# Antibody edits against an Ignavibacterium STAS domain

An arginine at the end of a helix marked the modelled antibody site on this STAS domain-containing protein from Ignavibacterium. All structures and outcomes here were computed, and none was measured.

Target: MLDFERRMAYGFVIEKVNLSRATIKEAQEFKVLLDEDILRGHTIIIVDLSECEFMDSTFIGVLVVTFKKLVKLGGSLKIVKPGLFANSILNYTGSIEVFEIFDTLNDALSSIKDKKPLREEILN

Starting antibody Fv: VH: EVQLVQSGAEVKKPGSSVKVSCKASGGTSKGYIISWVRQAPGQGLEWMGGIRPQGGNTNYAQKFQGRVTITADESTSTAYMELSSLRSEDTAVYYCARRELSAVNDIISWGQGTLVTVSS VL: NFMLTQPHSVSESPGKTVTISCTRSSGNIIESAVYWYQQRPGSAPTTVIYRGDFRASGVPDRFSGSIDSSSNSASLTISGLKTEDEADYYCQSSESPLESNVFGGGTKLTVL

Predicted starting complex, target first:
Amino acid sequence: MLDFERRMAYGFVIEKVNLSRATIKEAQEFKVLLDEDILRGHTIIIVDLSECEFMDSTFIGVLVVTFKKLVKLGGSLKIVKPGLFANSILNYTGSIEVFEIFDTLNDALSSIKDKKPLREEILN
Amino acid sequence: EVQLVQSGAEVKKPGSSVKVSCKASGGTSKGYIISWVRQAPGQGLEWMGGIRPQGGNTNYAQKFQGRVTITADESTSTAYMELSSLRSEDTAVYYCARRELSAVNDIISWGQGTLVTVSS
Amino acid sequence: NFMLTQPHSVSESPGKTVTISCTRSSGNIIESAVYWYQQRPGSAPTTVIYRGDFRASGVPDRFSGSIDSSSNSASLTISGLKTEDEADYYCQSSESPLESNVFGGGTKLTVL
Repeated sequence: MLDFERRMAYGFVIEKVNLSRATIKEAQEFKVLLDEDILRGHTIIIVDLSECEFMDSTFIGVLVVTFKKLVKLGGSLKIVKPGLFANSILNYTGSIEVFEIFDTLNDALSSIKDKKPLREEILN
Repeated sequence: EVQLVQSGAEVKKPGSSVKVSCKASGGTSKGYIISWVRQAPGQGLEWMGGIRPQGGNTNYAQKFQGRVTITADESTSTAYMELSSLRSEDTAVYYCARRELSAVNDIISWGQGTLVTVSS
Repeated sequence: NFMLTQPHSVSESPGKTVTISCTRSSGNIIESAVYWYQQRPGSAPTTVIYRGDFRASGVPDRFSGSIDSSSNSASLTISGLKTEDEADYYCQSSESPLESNVFGGGTKLTVL
């Protein structure tokens, strides 16, 4: 089983983390995968952490850097929540307030399909 | 809503180049893609390539690699497609299409098209 | 690479329902972004459906899109056909915004 699995649904990219412990050991590989998604034009990336029980600050840092890149492009980073311990780490670091976090992959996908564009200001 | 206005029709000789412009008005999205699509007379739509103007990332269909150059000027909201070494089979209507990626929905808007005729 | 196959033409009477298919030759269509465009003679295409089943702004709700994973196909369904629906319809499948953009061959819809 690969540490990271790229899946696609309706043209949205999903990066599934197949690690119970996601740390500095895997962080650079994950950053490369996310950067490749951005180079291919994706501005909405779903990171599925549902099998992840622990993350260190380096791995969380990859998520933060990716979030910032996506926001500059007008996009978003959507996270399927990790296990309770890893989620507590996100909450403790204040990262949970930055990320859009969903209970399930279906919830994350539904958030994209159900949203409508903000009405643009009338240009006069 | 975004409106795309393209440059006017052109008549070109084989071996020359053409550069078509596509100017956007409206739209407030930071994330968007400009694609170029052509349609030969009586034929279907064919993707040529695209650009993300913020950052300048481009990709071209293999058929056009080496002959097409897509650029953009964000300050004027204008994208360009240049096709070199023109042949008679390059006679087509050339469209720009803008895909909004910063909104929840990635809506696509189309320009009016530019007829390029390549004749000897 | 892959191909998208559409019927060359379809026809149906006003008030009836028509379905236009778009079959992908390889890879999984449900994984891609699928778009549907309407093109009237002499006009630029306009977007009807994006990402398989979302209607573009201003498109009547009698237009709907769907994906069928088992047949690896997308469908555009138009109910309550009107004469103004007579046009060419194209599907498009896209792996990523800047990669693997493929159009179907197009379908001419005639409303008798």

Numbering ran sequentially along each chain. At the start, light-chain CDR3 met target Arg40, Gly41 and His42, while light-chain CDR1 and CDR2 covered the target's turn at Tyr10. The heavy-chain loops reached target Ile38, Thr43 and Leu73. Each round edited the reference, the best design so far, and was compared with it.

Round 1. Heavy-chain G31L/R52L was predicted to destabilize the complex. Leu31 rested against target Thr43 and Leu73 but lacked glycine's backbone hydrogen bond to Leu73. Leu52 only grazed target Ile38, where arginine had bonded to the backbone while also contacting Leu73. Either loss could have mattered, and neither edit was kept.

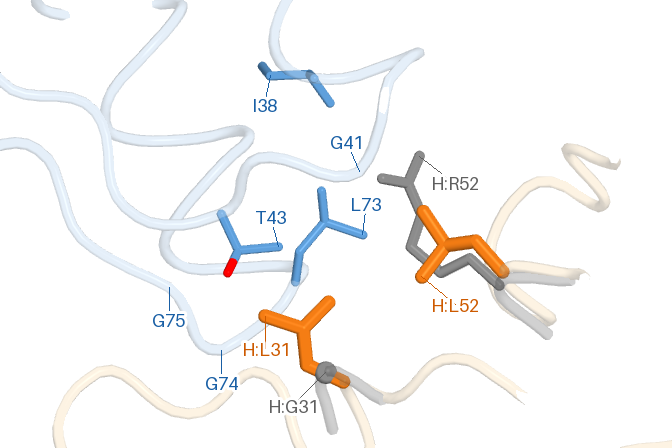
Heavy-chain G31L/R52L near target Ile38, Thr43 and Leu73, with old side chains gray, new ones orange and target residues blue. Dashes in these pictures mark polar contacts in a single prediction; the discussion ignores those that don't recur across predictions.

Round 2. Heavy-chain N105D left predicted stability about the same and was not kept. Neither asparagine nor aspartate at this CDR3 position held a lasting target contact, which probably explained the indifference to charge.

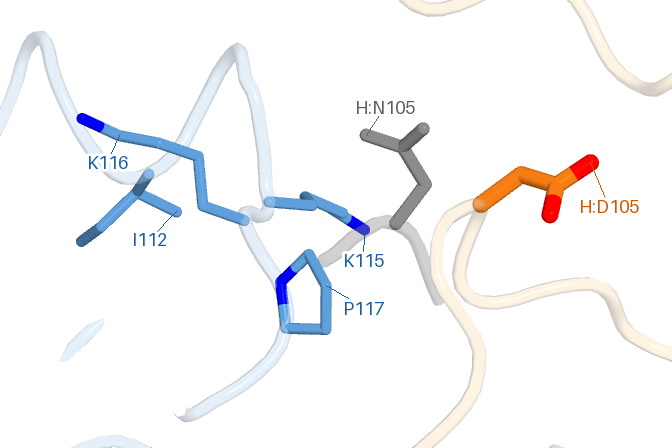
Heavy-chain N105D with target Ile112, Lys115 and Lys116.

Round 3. Destabilization was predicted for heavy-chain N105L/light-chain R51Y, and the reference stood. Heavy-chain position 105 still had no steady partner. Light-chain Tyr51 stayed against target Phe12 but lost arginine's hydrogen bonds to the backbone of target Tyr10 and Gly11, and the antibody shifted. The ring may have been a poor substitute for arginine's hydrogen-bond donors.

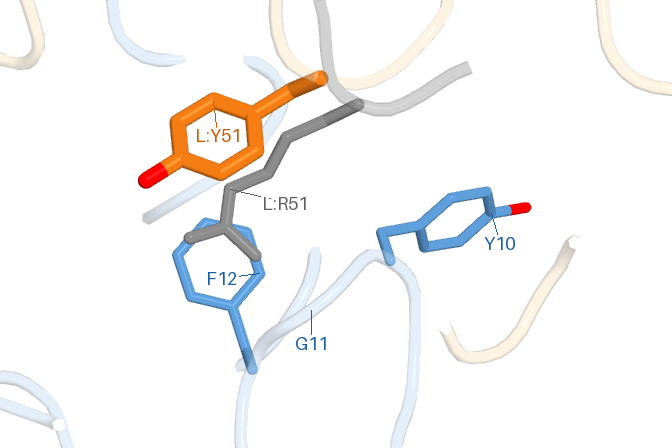
Light-chain R51Y with target Tyr10, Gly11 and Phe12.

Round 4. Heavy-chain G31M was predicted to destabilize the complex and was dropped. Like leucine, methionine exchanged the backbone bond to target Leu73 for packing against Thr43 and Leu73. Heavy-chain Arg52 and Gln54 also lost their hydrogen bonds, suggesting that bulk here disturbed the close approach of the loops.

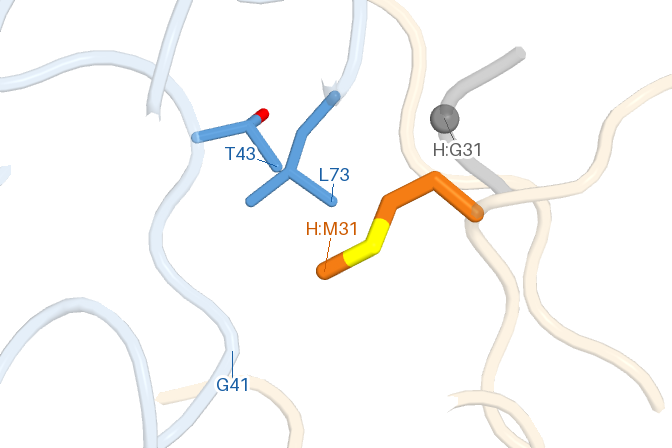
Heavy-chain G31M with target Gly41, Thr43 and Leu73.

Round 5. Heavy-chain V104D/light-chain G52N was predicted to stabilize the complex and became the reference. Heavy-chain Asp104 gave up valine's faint contact with target Lys115 and Lys116, while light-chain Asn52 newly brushed target Tyr10, so the edited residues explained little. Elsewhere, heavy-chain Ala103 gained a backbone bond to target Gly74 and light-chain Ile67 met Tyr10, though other contacts lapsed. The benefit may have been indirect.

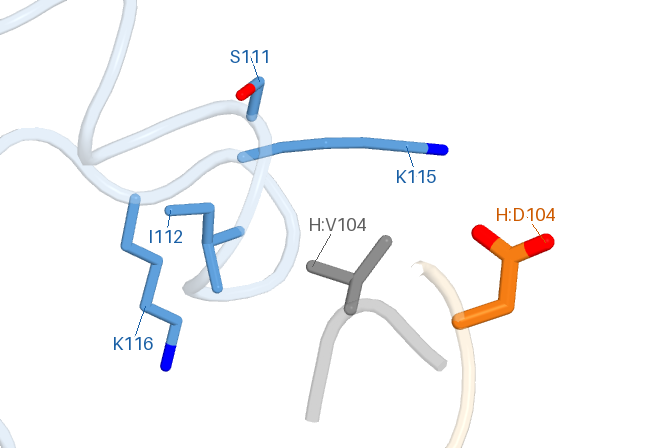
Heavy-chain V104D with target Ile112, Lys115 and Lys116.

Round 6. With heavy-chain S102P/light-chain S32Y, the complex was predicted to be more stable, and both edits were carried forward. Both serines had only skimmed the target, whereas proline packed against target Ile44 and tyrosine against target Met8. Light-chain Glu31 also gained backbone bonds to target Ala9 and Tyr10. Covering these hydrophobic side chains plausibly helped, though neither edit was tested alone.

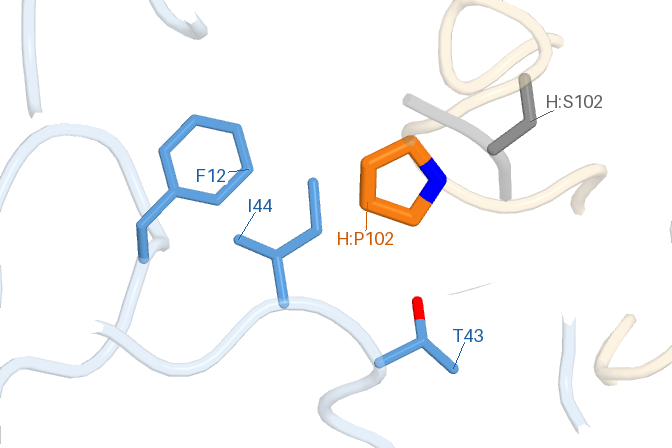
Heavy-chain S102P with target Phe12, Thr43 and Ile44, the old binder laid onto the new pose.

Round 7. Heavy-chain N57L/light-chain L98I was predicted to destabilize the complex and was discarded. Heavy-chain Leu57 contacted target Leu39 as asparagine had. Light-chain Ile98 still touched target Arg40 but lost the backbone bond to it and the contact with Gly41. Isoleucine branches close to the main chain, which may have hindered that bond.

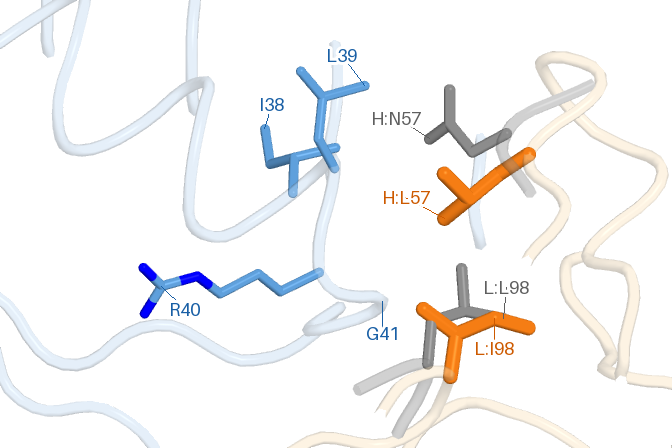
Heavy-chain N57L/light-chain L98I with target Leu39, Arg40 and Gly41.

Round 8. A large destabilization was predicted for heavy-chain Q54W/light-chain P97L, leaving the reference unchanged. Glutamine had bonded to the backbone of target Lys72 and leaned on Leu73, while proline had fitted against target Gly41 and His42. The variant could not be placed reliably, so its contacts offered no explanation.

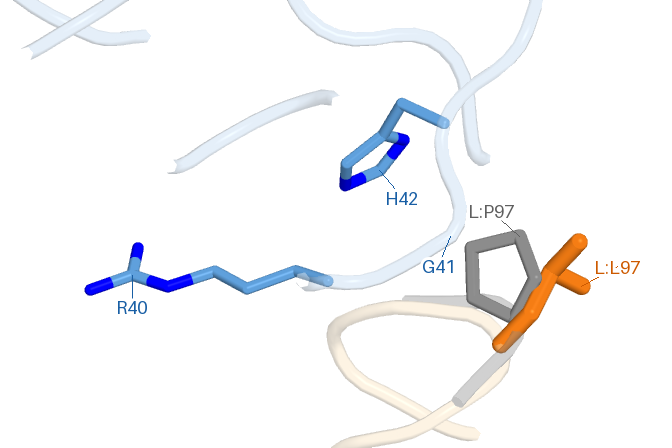
Light-chain P97L with target Arg40, Gly41 and His42.

Round 9. Light-chain E31R made little difference to predicted stability and was not adopted. Arginine preserved the packing against target Met8 and the backbone bonds to Tyr10 and Gly11, though not the one to Ala9. This position bonded through its main chain, which probably let it tolerate a reversed charge.

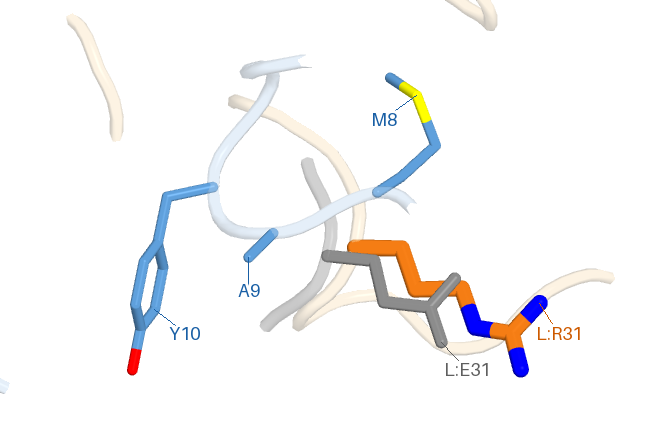
Light-chain E31R with target Met8, Ala9 and Tyr10.

Round 10. Light-chain P97R was predicted to destabilize the complex severely and was rejected. No dependable model of the bound variant emerged. A long, flexible, charged side chain presumably could not reproduce proline's compact fit against target Gly41 and His42.

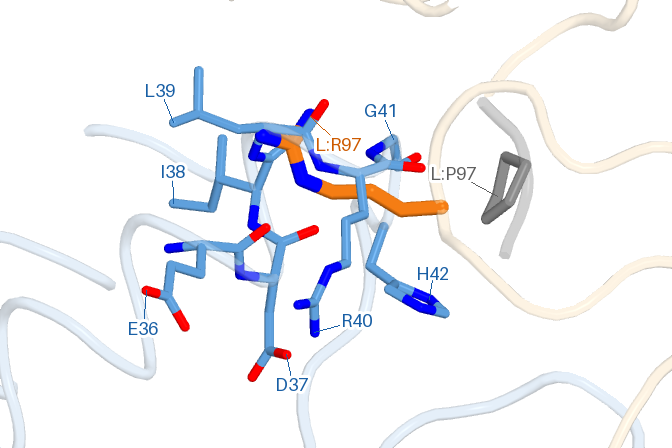
Light-chain P97R with target Arg40, Gly41 and His42, the variant laid onto the earlier design's pose.

Round 11. Heavy-chain R52F was predicted to stabilize the complex and entered the reference. Phenylalanine surrendered arginine's hydrogen bond to target Ile38, kept the packing against Ile38 and Leu73, and added Gly41. Heavy-chain Leu101 gained a backbone bond to target Thr43. A broad aromatic ring seemed to suit this largely nonpolar patch well enough to outweigh the lost bond.

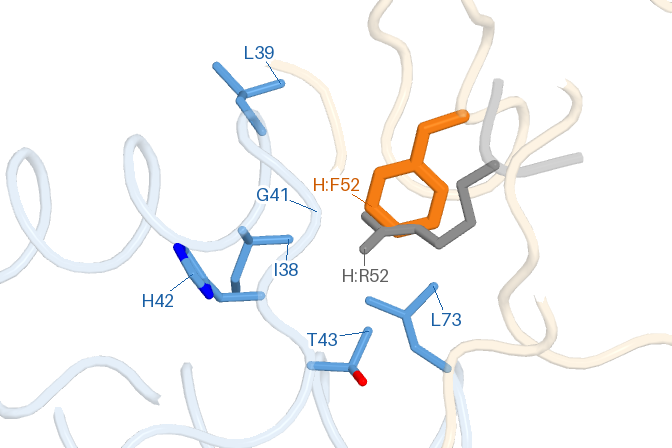
Heavy-chain R52F with target Ile38, Gly41 and Leu73.

Round 12. Predicted stability fell sharply with heavy-chain F52I/P102I, so the reference stayed. Ile52 retained target Gly41 but no longer reached Ile38 or Leu73, and Ile102 scarcely met target Gly74, against which proline had come to rest. Both the smaller side chain at 52 and the loss of proline's rigidity could have contributed.

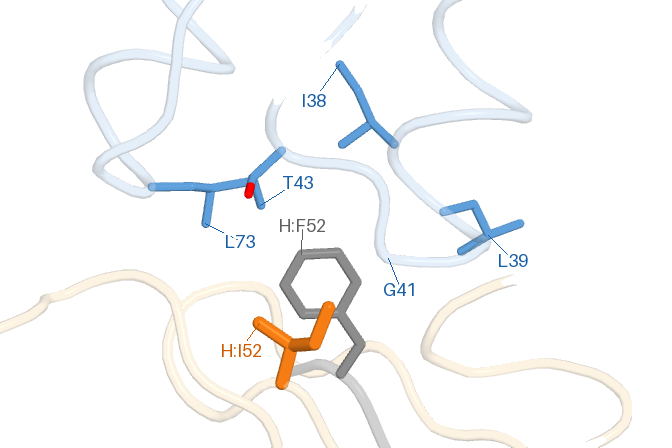
Heavy-chain F52I with target Ile38, Gly41 and Leu73.

Round 13. Heavy-chain N57F/light-chain I30D was predicted to destabilize the complex greatly and was dropped. Heavy-chain Phe57 lay against target Leu39 and Arg40 but lacked the hydrogen bond that asparagine now made to the Leu39 backbone. Light-chain Asp30 kept its backbone bond to target Tyr10 while losing isoleucine's packing there, consistent with a carboxylate being a poor partner for an aromatic ring. The two effects could not be separated.

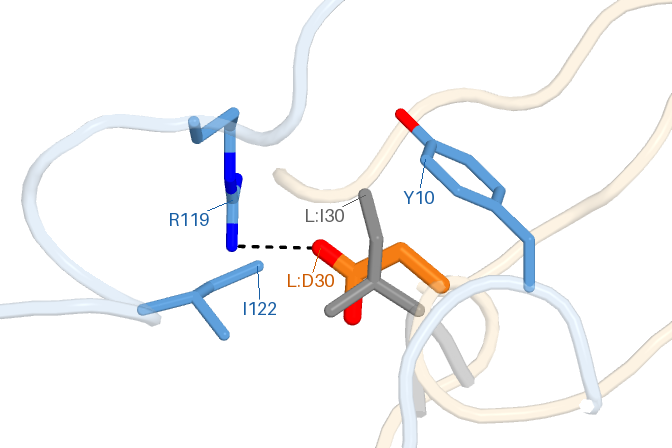
Light-chain I30D with target Tyr10, Arg119 and Ile122.

Round 14. Light-chain P97L alone was strongly destabilizing in the prediction and was not kept. Leucine touched target Gly41 and gained a backbone bond to Arg40 but lost His42. Heavy-chain bonds to target Leu73 and Thr43 also vanished, suggesting that proline helped position the wider interface.

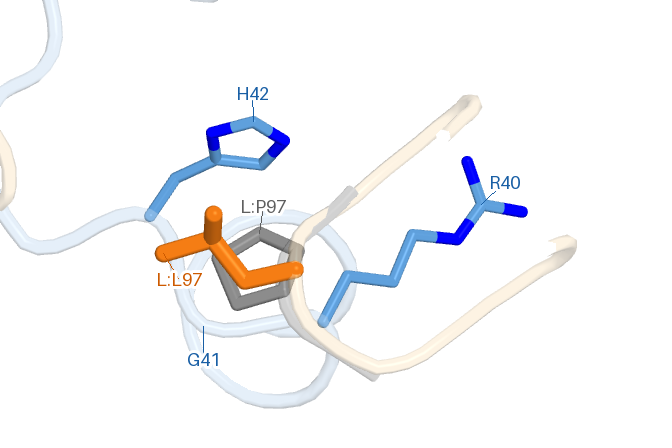
Light-chain P97L with target Arg40, Gly41 and His42.

Round 15. Light-chain P97E was predicted to destabilize the complex greatly, and the reference held. Glutamate made the same trade as leucine, bonding to the target Arg40 backbone and losing His42, while light-chain Tyr32 lost target Met8 and Gly11. Similar outcomes for positive, nonpolar and negative replacements pointed to a need for proline's shape.

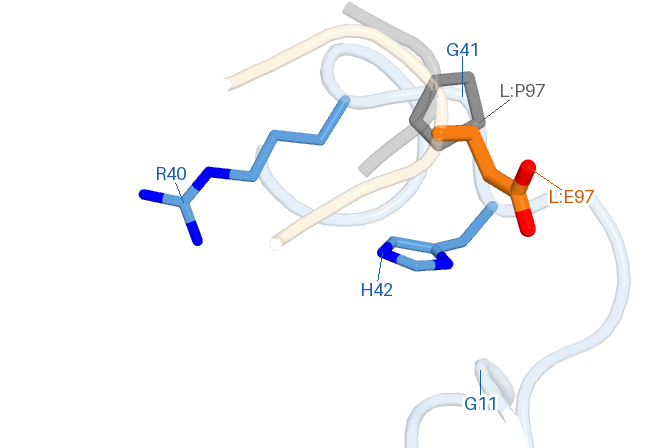
Light-chain P97E with target Gly11, Arg40, Gly41 and His42.

Round 16. For heavy-chain N57D/light-chain D53W, the prediction was a less stable complex, and neither edit was retained. Heavy-chain Asp57 still touched target Leu39 but lost the bond to its backbone, probably for want of asparagine's amide donor. Light-chain Trp53 reached target Tyr10 from a previously idle position, but light-chain Tyr32 again lost its contacts.

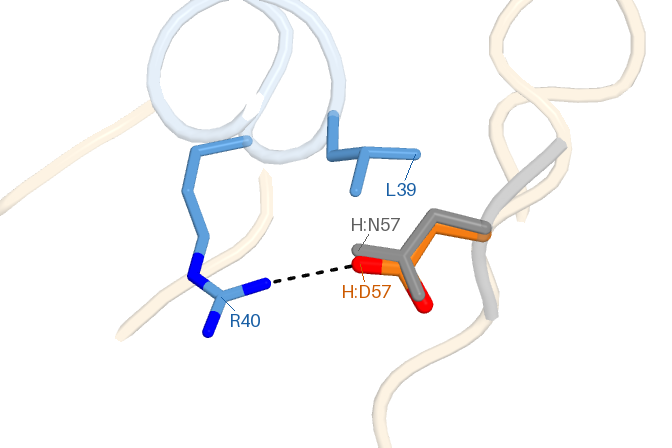
Heavy-chain N57D with target Leu39 and Arg40.

The best design was the reference from round 11, carrying heavy-chain R52F/S102P/V104D and light-chain S32Y/G52N. It was predicted to form a far more stable complex than the starting antibody, with a confidently modelled interface.

Final antibody Fv: VH: EVQLVQSGAEVKKPGSSVKVSCKASGGTSKGYIISWVRQAPGQGLEWMGGIFPQGGNTNYAQKFQGRVTITADESTSTAYMELSSLRSEDTAVYYCARRELPADNDIISWGQGTLVTVSS VL: NFMLTQPHSVSESPGKTVTISCTRSSGNIIEYAVYWYQQRPGSAPTTVIYRNDFRASGVPDRFSGSIDSSSNSASLTISGLKTEDEADYYCQSSESPLESNVFGGGTKLTVL

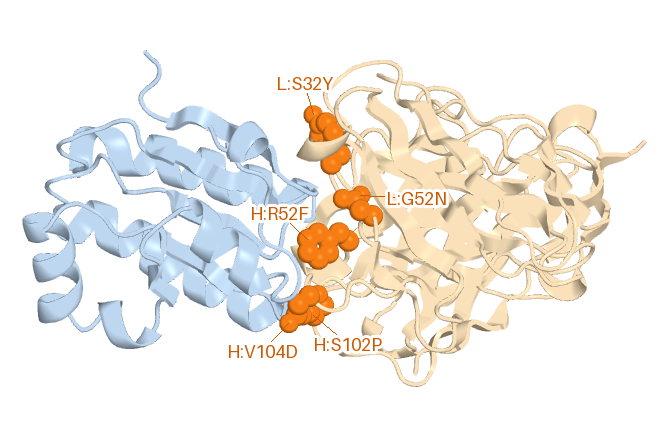
The final complex, with the target pale blue, the binder pale orange and side chains changed from the start as orange spheres.

Overall, the predictions favored snug packing around a framework of backbone hydrogen bonds. The clearest preferences were light-chain Pro97 against target Gly41 and His42, an aromatic heavy-chain Phe52 across target Ile38, Gly41 and Leu73, and a small heavy-chain Gly31 beside Leu73. Target Arg40 was held by light-chain Ser96, Leu98 and a salt bridge from Glu99.

Paired edits gave less certain support to light-chain Ile30, Tyr32 and Arg51 along target Met8 to Phe12, an amide at heavy-chain 57 and proline at heavy-chain 102. Charge changes were tolerated at light-chain 31 and heavy-chain 105. The predictions disfavored replacing light-chain Pro97, adding bulk at heavy-chain 31 and, in paired edits, putting leucine or isoleucine at heavy-chain 52.